# Mutations in an antibody Fv against a Maridesulfovibrio DUF5675 protein

The target was a DUF5675 family protein from Maridesulfovibrio.

Target sequence: MKKLPPLDAFILRQPSTDQGTLGVLTIPEVNFKCFTIELPWLDNANGISCVPIGIYKLILRWSDHWKSYVYQFVRVPGRTAVQAHWGNVAGDKSKNFKSHSKGCVLLGSMVCQIWGQLAVGNSKNTFRKFLAATYGRDLLLEIREA

Starting Fv: VH: QVQLQESGPGLVKPSETLSLTCTVSGFSEFDTEDHWVRQAPGKGLEWLGVIDSNGKTNYNTPFTSRLTISVDTSKNQFSLKLSSVTAADTAVYYCARDFMSAILHWGQGTLVTVSS VL: EIVLTQSPDFQSVTPKEKVTITCRASQSVKQYFHWYQQKPDQSPKLLIKHIEYLESGIPSRFSGSGSGTDFTLTINSLEAEDAATYYCQQSQSKPWTFGQGTKLEIK

The two are predicted to dock like this:
Amino acid sequence: MKKLPPLDAFILRQPSTDQGTLGVLTIPEVNFKCFTIELPWLDNANGISCVPIGIYKLILRWSDHWKSYVYQFVRVPGRTAVQAHWGNVAGDKSKNFKSHSKGCVLLGSMVCQIWGQLAVGNSKNTFRKFLAATYGRDLLLEIREA
Amino acid sequence: QVQLQESGPGLVKPSETLSLTCTVSGFSEFDTEDHWVRQAPGKGLEWLGVIDSNGKTNYNTPFTSRLTISVDTSKNQFSLKLSSVTAADTAVYYCARDFMSAILHWGQGTLVTVSS
Amino acid sequence: EIVLTQSPDFQSVTPKEKVTITCRASQSVKQYFHWYQQKPDQSPKLLIKHIEYLESGIPSRFSGSGSGTDFTLTINSLEAEDAATYYCQQSQSKPWTFGQGTKLEIK
């Protein structure tokens, strides 16, 4: 009966590079913090850019693709199916970098290199800890640049 | 838990500079911005300006020539200087800190009276 | 600069009644719109951030709604402690701006 309010969450991005956009996700109420990586900023182009800075609501949804619950962004202008999930790299494919993201936020516990490319590590375990910390609550997320 | 406290003289003579300091205590892991807001007696809230952790400022238009906001990270303080004051600058001055682009933390406010 | 205009400026209300305060922005503020409560001789307190999200510790009788340029604060069943001045505020663009305030008094 009683629905808990959304958790407040904050991503502070570093400047984009062709290898991705690093950031830090913080959720103060549940004392959760991790690194993030997103695609480079490429003018909000669907499938190849990170999302614009702004305020987003995220909701937990089952994904048949991932065979897991993931967080889905509710209403991103000009985009569909933007999620937060696991993955290591989010580079610009047109410049021969690899990506596990089509605009999604990828979580990890460390910044590292994979295939000589900027990455976040320990991503699946970090995402499981993220789900445990949020416990199915909606998120109110602000994304902004340093 | 973040707390803010204004300090400075409560009385300033016309044409002089109003100078206030805000001391911030408590820890925040978030990139936040620090604000000054004032309220003339019986009037509404007026946003004066903001400073980020890098020292970058933004001032409300009427104050761009008279207002200086600065930060001293070694003391966990940020400050306000408003030059050439008149009676119209008499107000309660609040320092404040945002979270997620909303002003969450407010000081208790300090009355500054501009009078001869 | 984005101008916020509240209505009404003043309202005298009976306890238990529903109260509605509106705020209109001169241009879109997207999700960067907030409500504050200020009781006499106190600092403002954030009530609702980003249109509809109640800040921690705020009673559920308060709610916010609206989009873009037109916003509403609702107090579903007024209590005596809600006598205060209410301000809307936008943080879409600098300079940040407040509405002129709405003073609520209890009859």
């Amino acid at each position: 009966m009683k629905k808990l309010p959304p958790l407040d969450a904050f991503i502070l991005r570093q400047p984009s590079t062709d290898q991705g956009t690093l950031g830090v996700l913080t959720i103060p109420e549940v004392n959760f913090k991790c690194f993030t990586i997103e695609l480079p900023w490429l003018d909000n182009a669907n499938g190849i850019s990170c999302v614009p800075i702004g305020i987003y609501k995220l909701i937990l949804r089952w994904s048949d693709h991932w065979k897991s619950y993931v967080y889905q962004f509710v209403r991103v202008p000009g985009r569909t199916a933007v999620q937060a999930h696991w993955g290591n790299v989010a580079g610009d494919k047109s410049k021969n970098f690899k990506s596990h993201s089509k605009g999604c936020v990828l979580l990890g516990s460390m910044v590292c290199q994979i295939w000589g490319q900027l990455a976040v590590g320990n991503s699946k375990n970090t995402f499981r800890k993220f789900l445990a910390a949020t416990y199915g609550r909606d998120l109110l997320l602000e994304i902004r640049e340093a | 838990q973040v707390q803010l406290q204004e300090s400075g003289p409560g009385l300033v003579k016309p044409s002089e500079t109003l100078s206030l300091t805000c001391t911030v205590s408590g820890f925040s892991e978030f990139d936040t911005e620090d604000h000054w807001v004032r309220q003339a007696p019986g009037k509404g809230l007026e946003w004066l300006g903001v400073i980020d952790s890098n020292g970058k400022t933004n001032y409300n238009t009427p104050f761009t020539s008279r207002l200086t906001i600065s930060v001293d990270t070694s003391k966990n303080q940020f400050s306000l200087k408003l030059s050439s004051v008149t009676a119209a600058d008499t107000a309660v001055y609040y320092c404040a800190r945002d979270f997620m682009s909303a002003i969450l933390h407010w000081g208790q406010g300090t009355l500054v009276t501009v009078s001869s | 600069e984005i101008v916020l205009t509240q209505s009404p400026d003043f309202q005298s209300v009976t306890p238990k009644e529903k109260v509605t305060i509106t705020c209109r922005a001169s241009q879109s503020v997207k999700q960067y719109f907030h409500w504050y409560q200020q009781k006499p001789d106190q600092s403002p307190k954030l009530l609702i951030k980003h249109i509809e999200y109640l800040e921690s510790g705020i009673p559920s009788r308060f709610s916010g709604s609206g989009s873009g340029t037109d916003f509403t604060l609702t107090i579903n069943s007024l209590e005596a402690e809600d006598a205060a001045t209410y301000y809307c505020q936008q943080s879409q663009s600098k300079p940040w701006t407040f509405g002129q305030g709405t003073k609520l008094e209890i009859k």

The site lay mostly on strands, where the target's hydrophobic Phe10, Leu12, Ile55 and Leu140 sat among charged Asp8, Glu142 and Arg144, with Pro6 and Pro28 contributed by loops. Numbering is sequential along each chain, not by an antibody scheme.

All structures and binding effects here were computed, so they are plausible estimates rather than measurements. Each mutant was compared with the reference, the best design up to that point.

## Isoleucine in place of light-chain Tyr53

The predicted outcome of isoleucine at this CDR-L2 position was a large loss of binding. Tyrosine had rested against target Pro6 and Leu140, whereas the mutant could not be placed reliably. A shorter, branched side chain may have failed to span that surface.

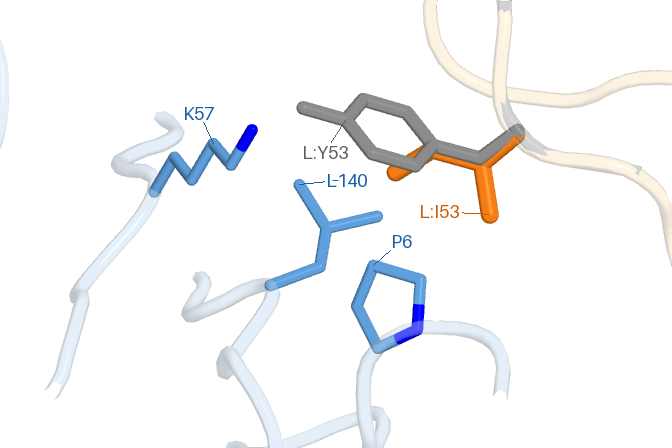
Isoleucine (orange) in place of light-chain Tyr53 (gray), overlaid on the reference pose, with target Pro6, Lys57 and Leu140 in blue. Throughout, dashed lines are the polar contacts of just the one model drawn; the description keeps to bonds found in a majority of the models.

## Valine in place of light-chain His50

There was reason to expect that valine here in CDR-L2 left binding about the same. It kept histidine's contact with target Ile55 and added Leu140. Elsewhere, gains such as a salt bridge from heavy-chain Asp98 to target Arg144 may have been offset by lost packing on target Thr26, Leu141 and, from light-chain Gln31, Ile55. The reference stayed unchanged.

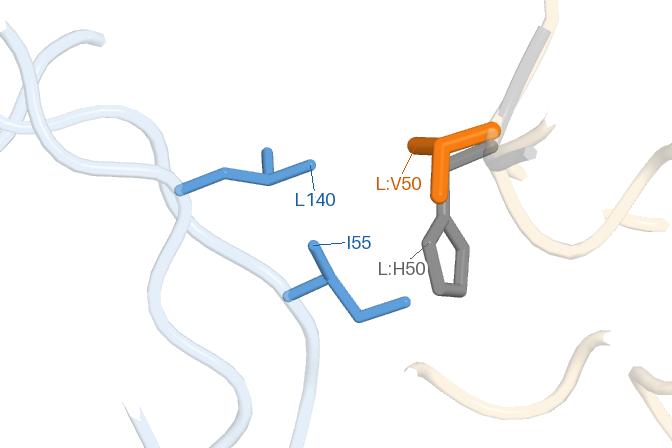
Valine in place of light-chain His50, with target Ile55 and Leu140.

## Tryptophan in place of light-chain His50

Against the reference, the tryptophan mutant lost heavily on predicted affinity. Histidine had touched target Ile55, but no dependable pose emerged for its replacement. The larger indole may not have fitted.

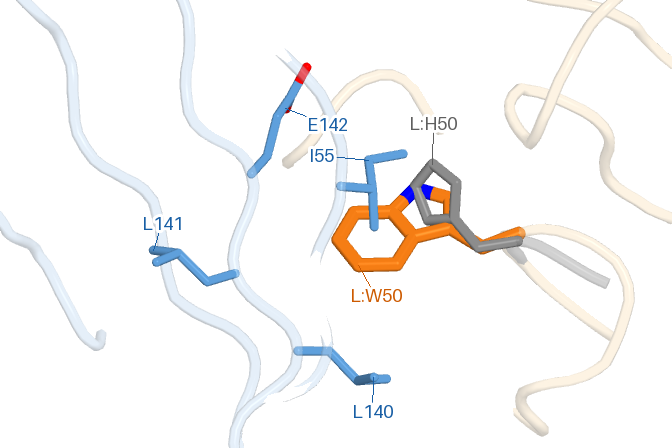
Tryptophan in place of light-chain His50, with target Ile55, Leu140, Leu141 and Glu142.

## Histidine in place of heavy-chain Asp31

After histidine entered this CDR-H1 position, the Fv was predicted to bind tighter, and it became the reference. Aspartate had contacted target Phe10 and Leu12 and made a backbone hydrogen bond to Arg144, while histidine kept only Leu12. The contacts did not explain the gain, though removing a charge from a hydrophobic surface may have helped.

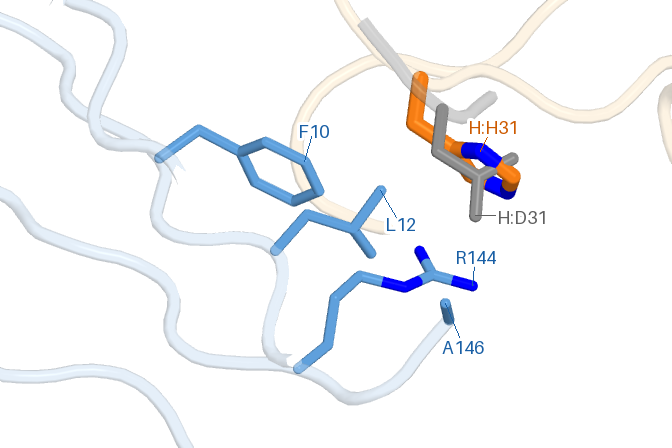
Histidine in place of heavy-chain Asp31, with target Phe10, Leu12 and Arg144.

## Asparagine in place of heavy-chain His31

As for asparagine at this position, it made no real difference to modelled binding. Both side chains lay against target Leu12, suggesting that a neutral amide could serve as well as the ring. Histidine was retained.

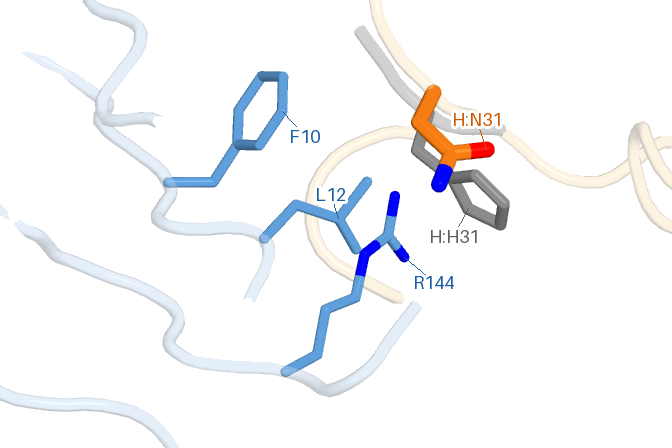
Asparagine in place of heavy-chain His31, with target Phe10, Leu12 and Arg144.

## Alanine in place of light-chain Tyr32

The computed result of alanine in this CDR-L1 position was a steep drop in binding. Tyrosine had leaned on target Ile55, and without it the complex had no trustworthy arrangement. A methyl group presumably offered too little surface to replace the ring.

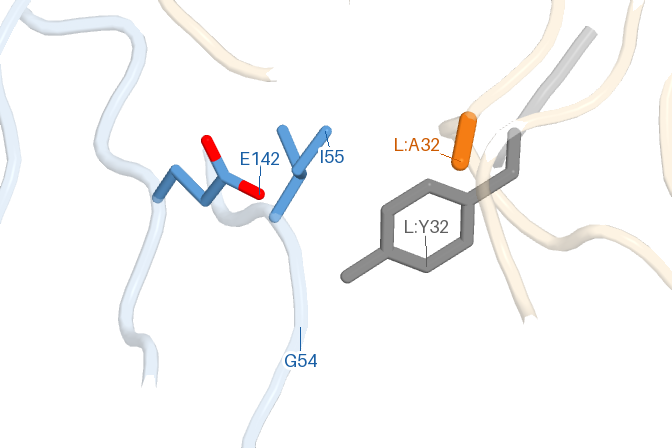
Alanine in place of light-chain Tyr32, with target Gly54, Ile55 and Glu142.

## Valine in place of light-chain Tyr53

Valine here was expected to make binding much weaker. As with isoleucine, the Fv could not be positioned with confidence once the ring against target Pro6 and Leu140 was gone. Hydrophobicity alone seemed insufficient, perhaps because a flat aromatic face suits proline particularly well.

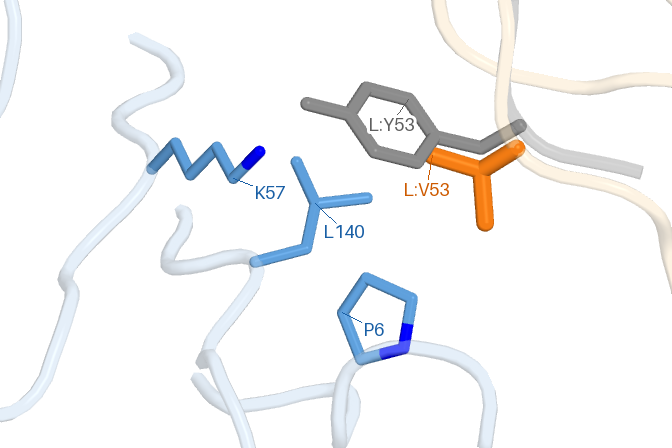
Valine in place of light-chain Tyr53, with target Pro6, Lys57 and Leu140.

## Tryptophan in place of light-chain His50, alongside heavy-chain His31

This tryptophan mutant fell far behind the reference in predicted affinity. The indole kept histidine's contact with target Ile55 and reached Glu142, but light-chain Tyr32 came away from target Ile55, and heavy-chain Met100 from target Leu141. Its bulk apparently disturbed the surrounding packing.

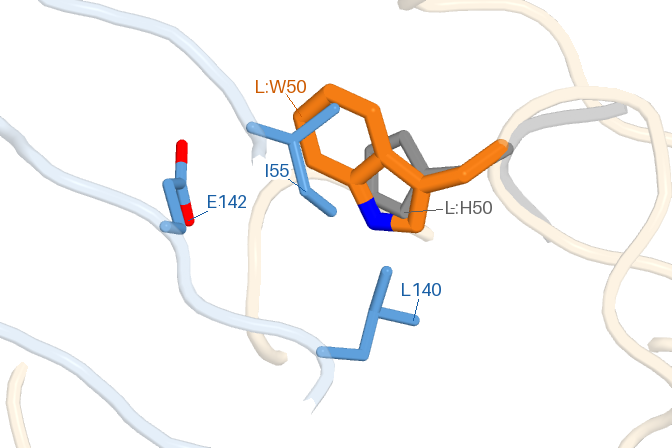
Tryptophan in place of light-chain His50, with target Ile55, Leu140 and Glu142.

## Tyrosine in place of heavy-chain Phe99

With tyrosine at this CDR-H3 position, the modelled Fv bound tighter, and the mutation was carried forward. Phenylalanine had simply packed against target Asp8; tyrosine also hydrogen-bonded to it and touched Phe10. Heavy-chain Met100 traded target Leu141 for Phe10, and light-chain Glu55 no longer sat near the like charge of target Asp8. A hydroxyl donor for that carboxylate plausibly drove the gain, perhaps aided by reduced repulsion.

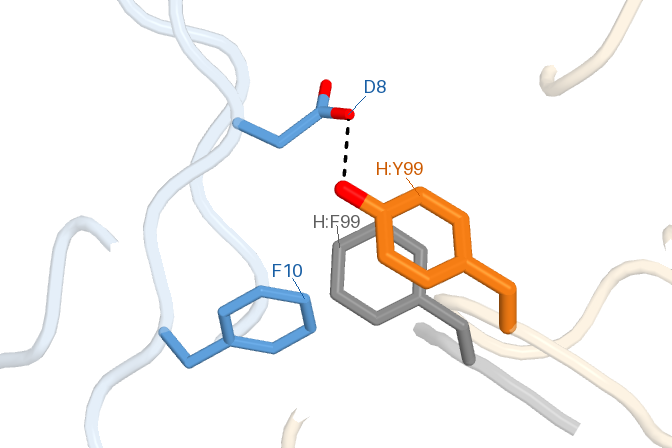
Tyrosine in place of heavy-chain Phe99, with target Asp8 and Phe10.

## Valine in place of light-chain His50, alongside heavy-chain His31 and Tyr99

Valine came up again, and this time it helped predicted binding and joined the reference. It added target Leu140 to histidine's Ile55 contact, and heavy-chain Asp98 again formed a salt bridge with target Arg144. Light-chain Gln31 and Tyr32 lost touch with target Ile55 and Gly54, respectively. Valine's own contacts matched those of its earlier tie, so its benefit seemed to depend on one or both heavy-chain mutations.

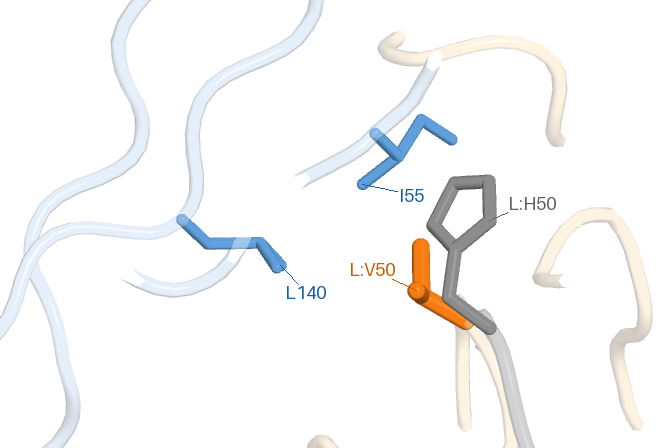
Valine in place of light-chain His50, with target Ile55 and Leu140.

## Methionine in place of light-chain Tyr32

The outcome of methionine here was a large predicted loss of binding. It preserved tyrosine's contact with target Ile55 and added Gly54, so the contacts offered no explanation. Taken with alanine, it suggested a need for the ring's broad, rigid shape.

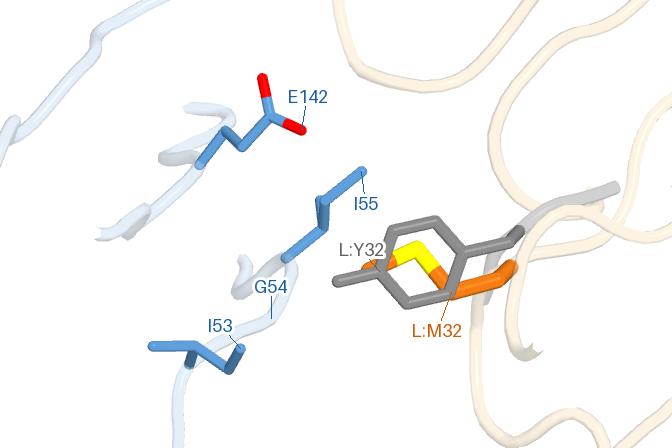
Methionine in place of light-chain Tyr32, with target Ile53, Gly54, Ile55 and Glu142.

## Asparagine in place of light-chain Lys49

There were grounds to expect far weaker binding with asparagine at this framework position. Lysine had formed a salt bridge with target Asp8, whereas asparagine made no persistent contact with the target. It probably lacked both the reach and the charge to pair with the carboxylate.

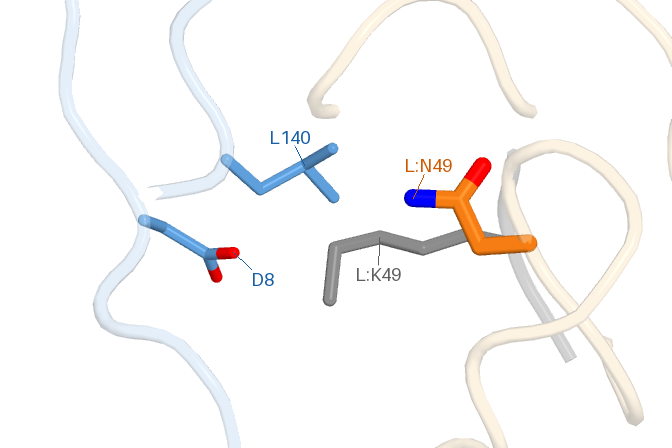
Asparagine in place of light-chain Lys49, with target Asp8 and Leu140.

## Leucine in place of heavy-chain Tyr99

Against the reference, the leucine mutant lost badly on computed affinity. It still touched target Phe10 but gave up tyrosine's packing and hydrogen bond with Asp8. A new backbone hydrogen bond between heavy-chain Ser101 and target Glu142 apparently could not compensate.

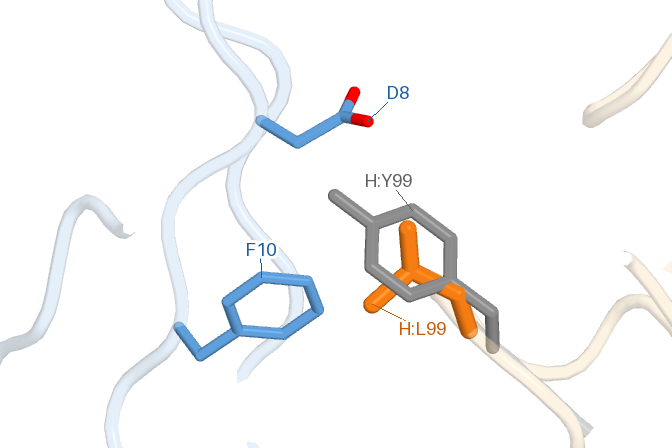
Leucine in place of heavy-chain Tyr99, with target Asp8 and Phe10.

## Phenylalanine in place of heavy-chain His31

After the change to phenylalanine, the Fv was expected to bind much as before, so histidine stayed. In this reference, histidine touched target Leu12 and had a backbone hydrogen bond to Arg144. Phenylalanine kept both and also packed against that arginine without evident benefit, consistent with a tolerant position.

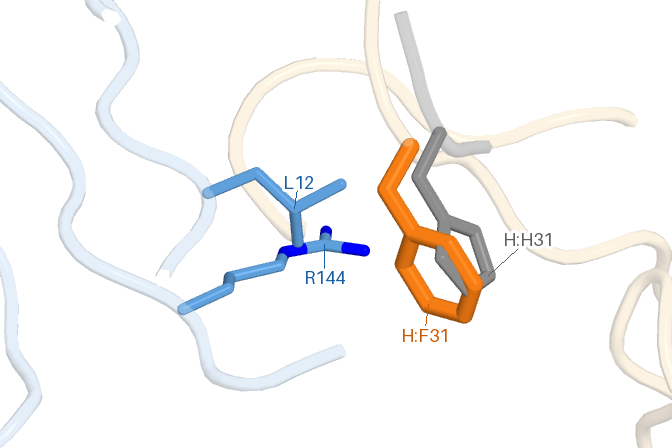
Phenylalanine in place of heavy-chain His31, with target Leu12 and Arg144.

## Arginine in place of heavy-chain Tyr99

As for arginine here, it hurt predicted binding, though less than leucine had. It retained target Phe10 and replaced tyrosine's hydrogen bond and packing at Asp8 with a salt bridge, while light-chain Gln31 gained a hydrogen bond to the backbone of target Ile55. A flexible, charged side chain seemed only a partial substitute for the ring and hydroxyl.

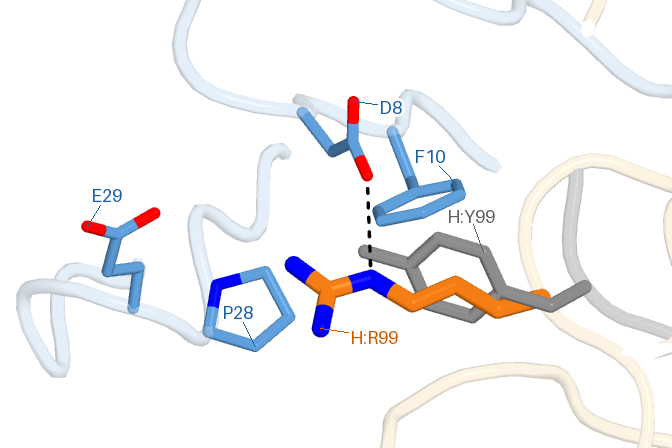
Arginine in place of heavy-chain Tyr99, with target Asp8, Phe10, Pro28 and Glu29.

## Heavy-chain His31 and Tyr99 with light-chain Val50

The best design carried histidine in place of heavy-chain Asp31, tyrosine in place of heavy-chain Phe99 and valine in place of light-chain His50. Its predicted binding was far better than that of the starting Fv, and its interface was modelled with confidence.

Final Fv: VH: QVQLQESGPGLVKPSETLSLTCTVSGFSEFHTEDHWVRQAPGKGLEWLGVIDSNGKTNYNTPFTSRLTISVDTSKNQFSLKLSSVTAADTAVYYCARDYMSAILHWGQGTLVTVSS VL: EIVLTQSPDFQSVTPKEKVTITCRASQSVKQYFHWYQQKPDQSPKLLIKVIEYLESGIPSRFSGSGSGTDFTLTINSLEAEDAATYYCQQSQSKPWTFGQGTKLEIK

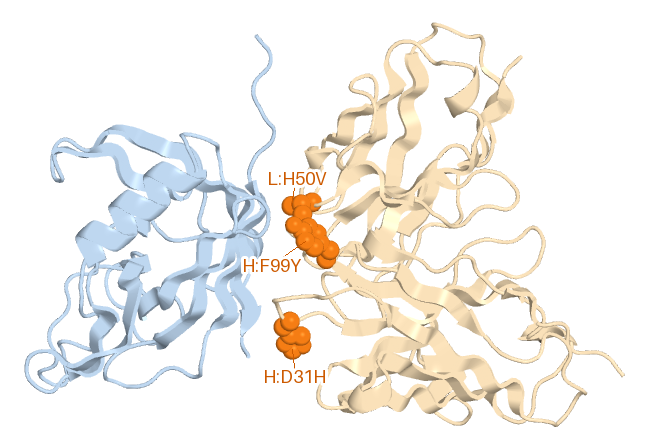
The final complex, with the target pale blue, the Fv pale orange and the mutated side chains as orange spheres.

## What the predictions favored

At target Asp8, the predictions favored a positive charge from light-chain Lys49 and an aromatic hydrogen-bond donor from heavy-chain Tyr99. Asparagine for the former was costly, and phenylalanine, leucine and arginine all fell short of the latter.

Over target Pro6, Ile55 and Leu140, they favored tyrosines at light-chain positions 32 and 53, where every aliphatic replacement tried did much worse. Light-chain position 50 suited compact, hydrophobic valine once the heavy-chain mutations were present. Near target Leu12, heavy-chain position 31 accepted histidine, asparagine or phenylalanine, suggesting a preference for an uncharged residue.

Heavy-chain Phe30 and Met100 supplied further packing around target Phe10, while heavy-chain Asp98 and Ser101 paired with target Arg144 and Glu142, respectively; none of these was tested by mutation. On the predictions, the main things to avoid were leaving target Asp8 without either of its partners, removing either light-chain tyrosine ring, and crowding light-chain position 50 with tryptophan.